Designing a minibinder for acyl carrier protein

The target is acyl carrier protein: MSETDVVVSPAEIPDLVCTLVRLVAPQKVDKVTPDLRLIGDLGFHSLALAELGFTIEDLFKLEAMTPEVAMSLERVEDIVRLIGGHVEDGSISLPDTFEVNSICARYGASWPAQG

The starting binder is: SLRDYVKYLNRRFLDQADERLARFVKREGTERAREIAAELRGRAAKFRVALEEVDTDESLKRYVSALKEYAVDFARKTGLGSLLFLITLIAQAL

Modelled complex:
């Protein structure tokens, strides 16, 4: 069975971001939800934030991380909003599932999650 | 280990620098952009080789400091500043 690489839809952005955050987060939780705080709930320190930044920018082809943007990202949902805004204004395109799974494979995972 | 994790993040930095330079050249389409990218790629290749020789906390600090200077120049020449922010986060851990 040939699988066509499917472009991630805008409606899937929250689930994808939560998955990426879960894979990088120092505090391992069963499920990351958009309302969780990166530092206070998920234990992100400067190295983990850098790793998350590299991961997000690599996947979404963003070059947007500045101190001002970083200060606006308290919760997972703030990342969702950042990415959604860039997709909506046309400055980035969403990746396909092959690109997503190339990233997830670094963490021994896949997306969508299967188990 | 912490040193191994920081080295991993520096490899991520260099990989992403290469990708951004490729996009920069494609987007600009000028001889000047190709010259800038060639210089920055050449320096990044030296950083990639040097990274494998980093084996102490002191050599790691020197490496990250030098890579931060590279990121400043990268931002100045390309206008793309996110790598500087990301390496600064790494430097803060050291």
């Amino acid at each position: 069975m040939s699988e066509t690489d499917v472009v991630v839809s805008p409606a899937e952005i929250p689930d994808l971001v939560c998955t990426l955050v879960r894979l990088v987060a120092p505090q391992k939780v069963d499920k990351v939800t958009p309302d969780l705080r990166l530092i206070g709930d998920l234990g992100f320190h400067s190295l983990a934030l850098a790793e998350l930044g590299f991961t997000i920018e690599d996947l979404f082809k963003l070059e947007a991380m500045t101190p001002e943007v970083a200060m606006s990202l308290e919760r997972v949902e703030d990342i969702v909003r950042l990415i959604g805004g860039h997709v909506e204004d046309g400055s980035i395109s969403l990746p396909d599932t092959f690109e997503v799974n190339s990233i997830c494979a670094r963490y021994g995972a896949s997306w969508p999650a299967q188990g | 280990s912490l040193r191994d994790y920081v080295k991993y993040l520096n490899r991520r930095f260099l990989d992403q620098a290469d990708e951004r330079l490729a996009r920069f050249v494609k987007r600009e389409g000028t001889e000047r952009a190709r010259e800038i990218a060639a210089e920055l790629r050449g320096r990044a290749a030296k950083f990639r080789v040097a990274l494998e020789e980093v084996d102490t906390d002191e050599s790691l600090k020197r490496y990250v400091s030098a890579l931060k200077e590279y990121a400043v120049d990268f931002a100045r020449k390309t206008g793309l500043g996110s790598l500087l922010f990301l390496i600064t986060l790494i430097a803060q851990a050291l």

All structures and outcomes here are computational predictions about the binding interface, not measurements.

What do F85W, L86I and L89F do to the starting binder, our first reference? Its Phe85 rests on target Met65, Thr66, Pro67 and Ala70, Leu86 on Gly53 and Phe54, and Leu89 on Ser46, Leu49 and Ala50.

Prediction: The variant is expected to bind far worse and has no reliable pose. Larger rings may crowd the interface, but no single replacement can be blamed.

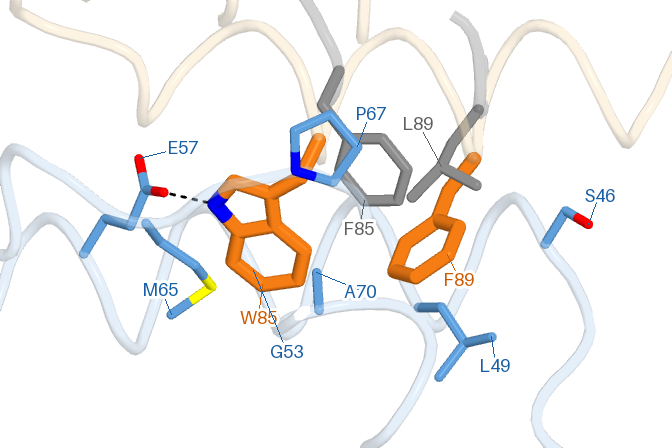
F85W and L89F near target Ser46, Leu49, Met65 and Pro67, with old side chains gray, new ones orange and target residues blue. Only one of the repeated predictions is pictured each time, with dashes for its possible hydrogen bonds; the text counts only contacts that most of the models share.

What about R12N with S82T? Binder Arg12 touches target Phe54 and Arg106 and hydrogen-bonds to Thr55, while Ser82 hydrogen-bonds to Glu57 and touches Met65.

Prediction: Modelled binding is far worse, with no dependable placement. Asparagine may lack the reach of arginine, or threonine's extra methyl may fit poorly.

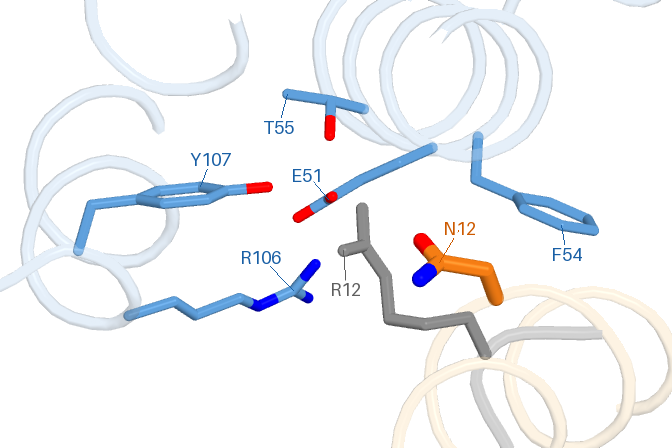
R12N overlaid on the earlier pose, near target Phe54, Thr55 and Arg106.

How do G81P and F85V fare? In binder helix 4, Gly81 only grazes target Met65, and Phe85 covers Met65 to Pro67 and Ala70.

Prediction: The pair is predicted to bind better and becomes the reference. Pro81 meets target Ala64 and Thr66, Val85 keeps Thr66 and Pro67, and binder Ser82 gains a hydrogen bond to the Glu63 backbone. Proline may steady the start of the helix against this target loop.

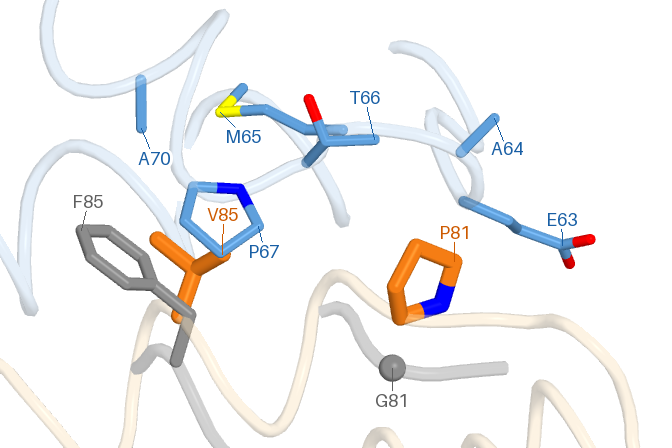
G81P and F85V beside target Ala64, Met65, Thr66 and Pro67.

Does R20K matter? Arg20, in binder helix 1, forms a salt bridge with target Glu57, hydrogen-bonds to the Leu62 backbone and touches Glu63.

Prediction: Better binding is predicted, and Lys20 joins the reference. It keeps the salt bridge and hydrogen bond but leaves Glu63, and binder Ser82 loses its new hydrogen bond. These contacts do not explain the gain.

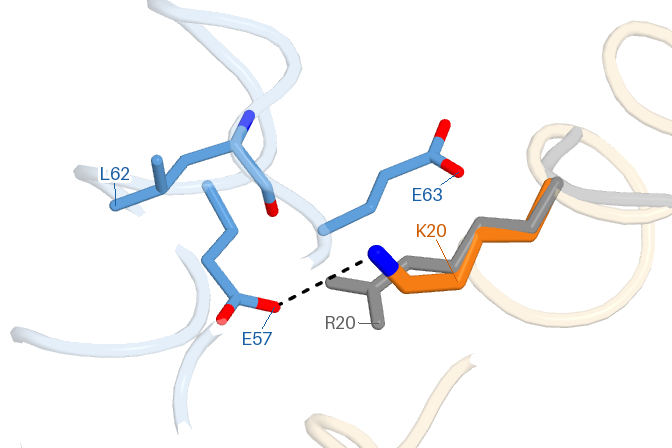
R20K with target Glu57, Leu62 and Glu63.

What follows from Q16E and V85F? Binder Gln16 lies against target Phe54 and hydrogen-bonds to its backbone, while Val85 touches Thr66 and Pro67.

Prediction: This variant is computed to bind far worse, and its pose is uncertain. Glutamate brings negative charge toward target Glu57 and Asp58, a plausible cause, though the restored ring may also contribute.

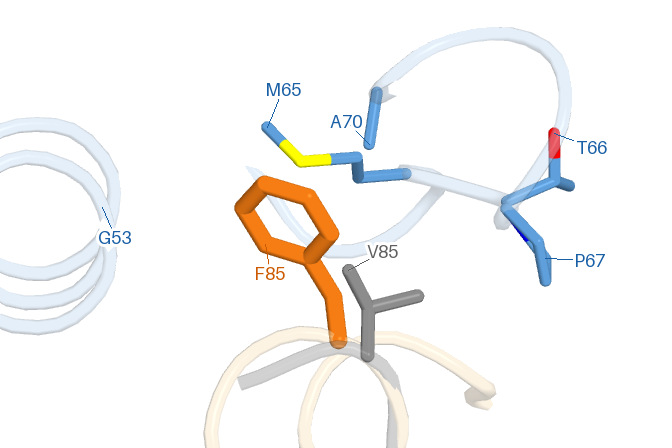
V85F overlaid on the earlier pose, near target Met65, Thr66 and Pro67.

What happens with E19A and L86P? Binder Glu19 sits near the similarly charged target Asp58, and Leu86 contacts Gly53 and Phe54.

Prediction: Expected binding is about the same, so the reference stands. Ala19 makes no lasting contact and Pro86 retains Phe54. Binder Arg12 and Gln16 gain polar contacts with Asp58, while Lys20 loses its bond to Leu62, so gains and losses may cancel.

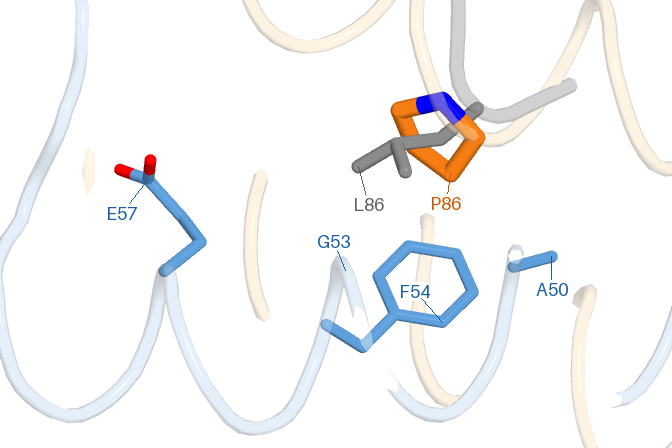
L86P near target Gly53 and Phe54.

What does L89I do? Leu89, in binder helix 4, nestles against target Ser46, Leu49 and Ala50, and its backbone hydrogen-bonds to Ser46.

Prediction: The binder is predicted to bind far worse. Ile89 still touches Ser46 and Ala50 but loses Leu49 and the hydrogen bond. Isoleucine branches closer to the backbone, which suggests that shape matters here as well as hydrophobicity.

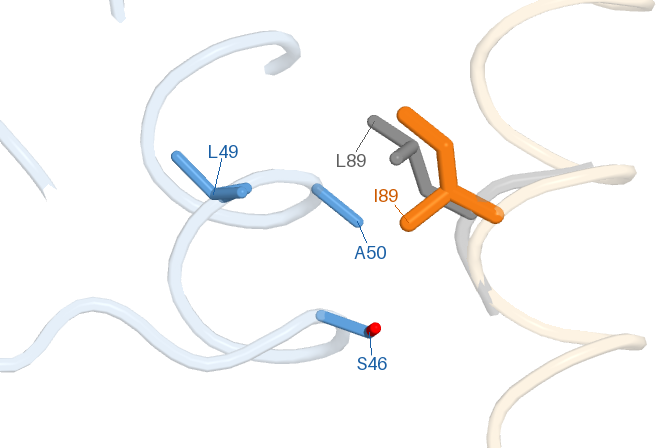
L89I against target Ser46, Leu49 and Ala50.

How about K68F, L80I and L86P together? Lys68, in binder helix 3, has no persistent target contact, loop residue Leu80 touches target Glu63, and Leu86 touches Gly53 and Phe54.

Prediction: Modelled binding is better, and all three enter the reference. Phe68 stays off the target, Ile80 keeps Glu63 and Pro86 keeps Phe54. Binder Arg12 and Gln16 engage Asp58, while Lys20 and Ser82 lose hydrogen bonds to Leu62 and Glu57. The Asp58 contacts also appeared in the earlier L86P trial without a gain, so the cause remains unclear.

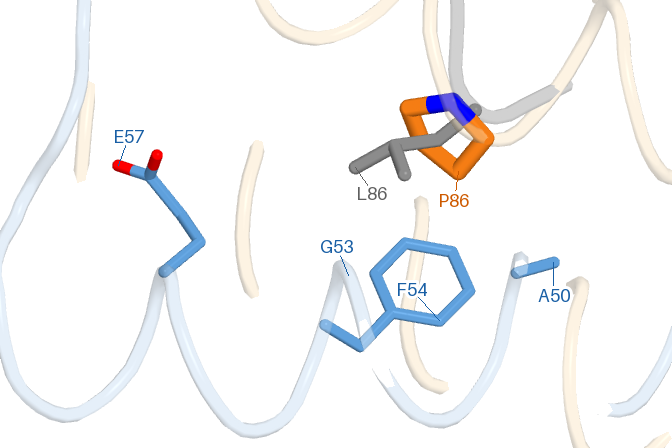
L86P beside target Ala50, Gly53, Phe54 and Glu57.

What is the effect of R12Y? Binder Arg12 now lies on target Phe54, hydrogen-bonds to Thr55 and forms a salt bridge with Asp58, despite nearby Arg106.

Prediction: Far worse binding is expected, and no trustworthy pose emerges. Tyrosine cannot form the salt bridge, and its rigid ring probably cannot follow arginine's path.

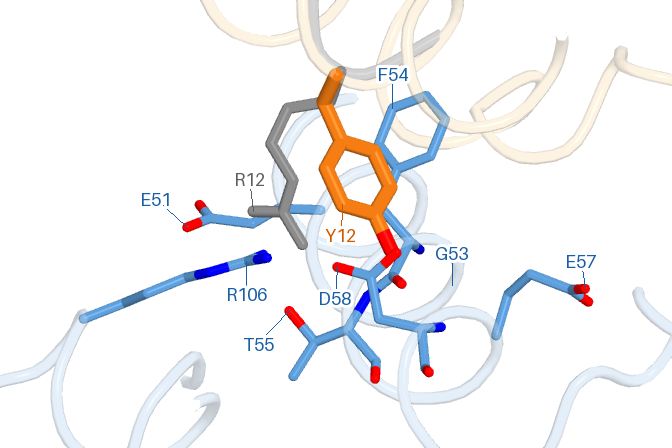
R12Y overlaid on the earlier pose, near target Phe54, Thr55 and Asp58.

What comes of L9I with L89G? Binder Leu9 contacts target Leu47, Glu51 and Phe54, and Leu89 contacts Ser46, Leu49 and Ala50.

Prediction: Together they are predicted to bind far worse. Ile9 reaches only Glu51, and Gly89 keeps just the backbone hydrogen bond to Ser46. Lost hydrophobic packing at either or both positions is the likely reason.

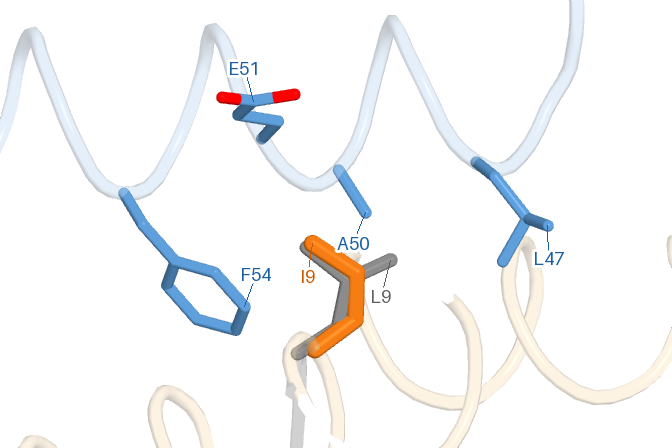
L9I near target Leu47, Glu51 and Phe54.

How does R12N fare alongside E19L? Binder Arg12 engages target Phe54, Thr55 and Asp58, while Glu19 sits near the negative charge of Asp58.

Prediction: The computed outcome is far worse binding. Asn12 only brushes Phe54, and Leu19 makes no stable contact. Helix 1 appears to shift, with binder Val6 and Leu9 leaving target Leu47. Any relief of repulsion at position 19 seems too little to offset losing arginine.

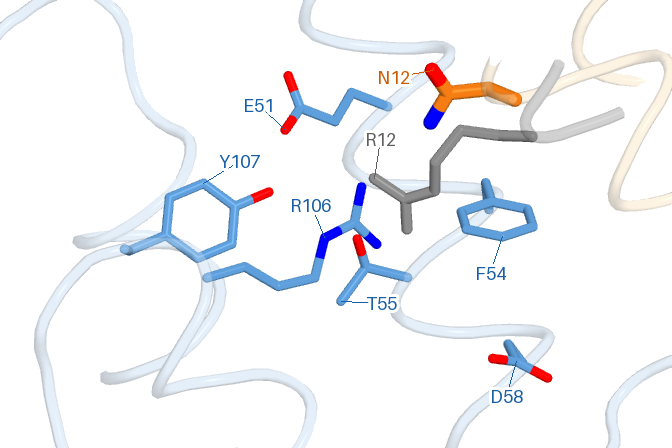
R12N near target Phe54, Thr55 and Asp58.

What does Q16R change? Binder Gln16 touches target Phe54 and Glu57 and hydrogen-bonds to Asp58 and the Phe54 backbone.

Prediction: It is modelled to bind far worse. Arg16 forms salt bridges with Glu57 and Asp58 but abandons Phe54, and binder Lys20 and Arg23 lose contacts with Glu57. The new charge may simply compete with its neighbours while sacrificing glutamine's close fit.

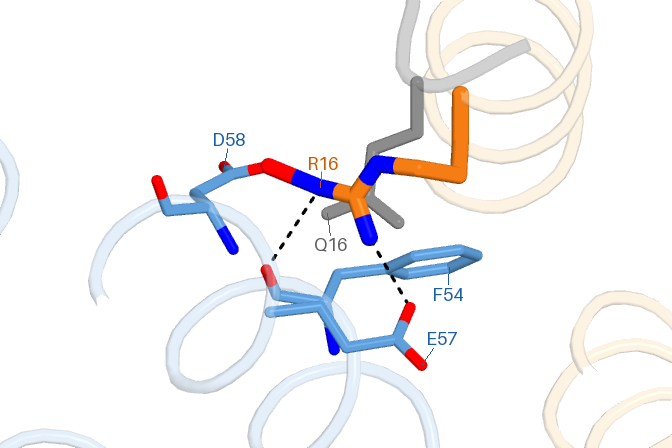
Q16R with target Phe54, Glu57 and Asp58.

What about P81A? Binder Pro81 rests on target Ala64 and Thr66.

Prediction: Predicted binding is worse. Ala81 only skims Met65, and binder Ile80 and Ser82 lose packing and hydrogen bonds, respectively, with Glu63. The proline ring probably both supplies contact and positions its neighbours.

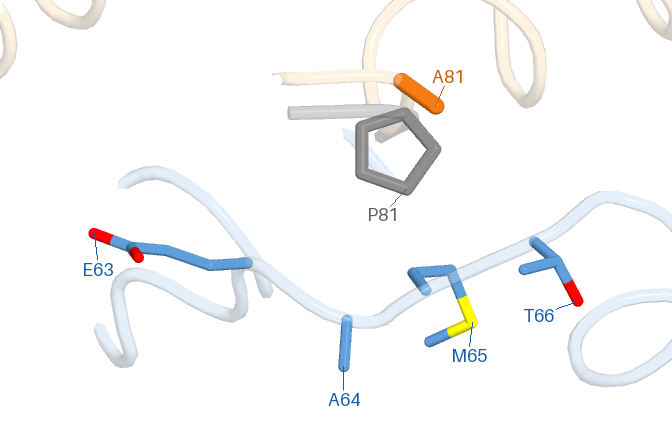
P81A beside target Glu63, Ala64, Met65 and Thr66.

What do Q16M, T88A and Q92T bring? Binder Gln16 hydrogen-bonds to target Phe54 and Asp58, while Thr88 and Gln92 lightly touch Pro67 and Ser46, respectively.

Prediction: This combination is expected to bind far worse. Met16 lies against Phe54 and Glu57 without the hydrogen bonds, Ala88 loses contact, and Thr92 settles on Ser46. The missing amide is a likely cause, though this trial does not isolate it.

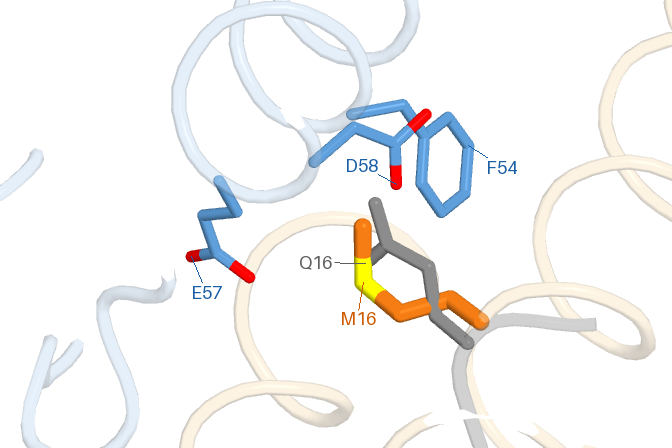
Q16M near target Phe54, Glu57 and Asp58.

What results from K20D and A93I? Binder Lys20 forms a salt bridge with target Glu57, and Ala93 touches Leu47.

Prediction: Binding is computed to be far worse, with no convincing pose. Aspartate would repel Glu57, and isoleucine may be too bulky beside Leu47; either could be responsible.

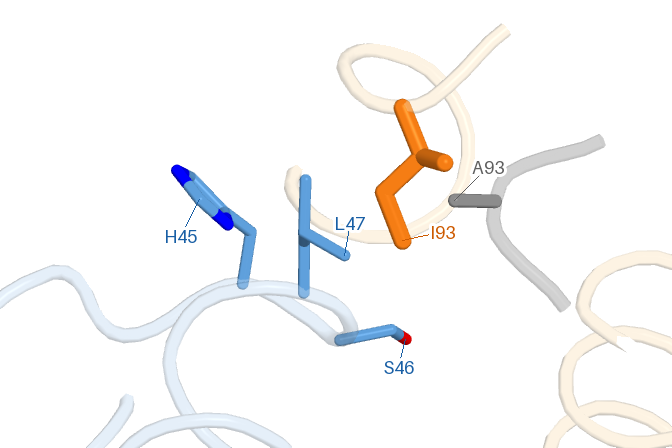
A93I near target His45, Ser46 and Leu47.

How do Y5F and R12W perform? Binder Tyr5 touches target Leu47 and hydrogen-bonds to Glu51, and Arg12 engages Phe54, Thr55 and Asp58.

Prediction: The variant is predicted to bind far worse and cannot be placed reliably. It gives up both tyrosine's hydroxyl and arginine's charge, so lost polar contacts are a reasonable explanation.

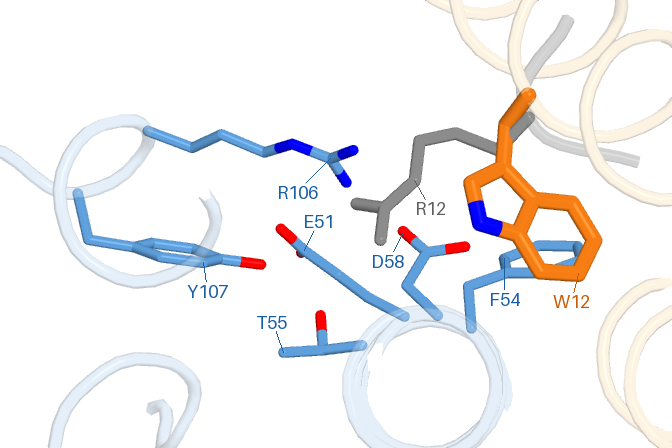
R12W overlaid on the earlier pose, near target Phe54, Thr55 and Asp58.

What does I80R do? Ile80, in a binder loop, leans on target Glu63.

Prediction: Worse binding is expected. Arg80 adds a salt bridge to Glu63, but binder Ser82 loses its hydrogen bonds to that residue's backbone and Pro81 leaves Thr66. An exposed charge pair seems a poor trade for that fit.

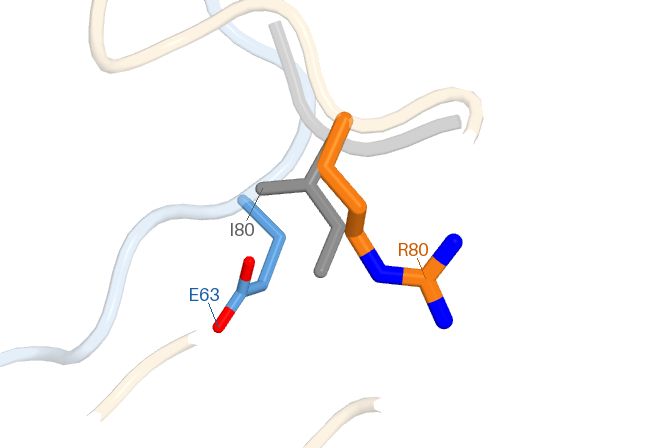
I80R next to target Glu63.

The best design overall carries R20K, K68F, L80I, G81P, F85V and L86P. It has a confidently modelled interface and is predicted to bind far better than the start.

Its sequence is: SLRDYVKYLNRRFLDQADEKLARFVKREGTERAREIAAELRGRAAKFRVALEEVDTDESLKRYVSALFEYAVDFARKTGIPSLLVPITLIAQAL

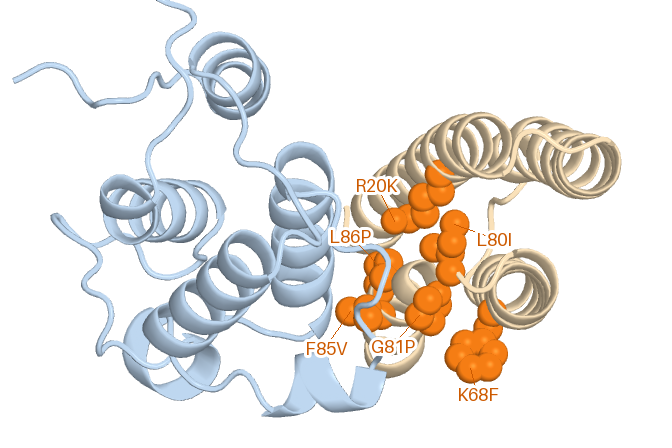
The final complex, with the target pale blue, the binder pale orange and side chains that differ from the start as orange spheres.

The predictions favor a binder that covers target Leu47, Leu49, Ala50 and Phe54 with well-fitting nonpolar side chains. Leucine at binder position 89 has the clearest support, accompanied by Leu9, Phe13, Ile90 and the small Ala93. Along the target's acidic residues, they favor the long, positive Arg12 toward Asp58, the neutral amide of Gln16 toward Asp58 and the Phe54 backbone, and Lys20 toward Glu57, with Tyr5 hydrogen-bonding to Glu51. Against the target loop from Glu63 to Thr66, they favor a rigid Pro81 between a nonpolar residue at 80 and the hydrogen-bonding Ser82, with a compact Val85 nearby, though valine was never tested alone.

They argue against shortening Arg12 or making it aromatic, reshaping Leu89, and probably placing acids at 16 or 20. Added salt bridges at 16 or 80 are also disfavored, apparently because they displace better-fitting contacts.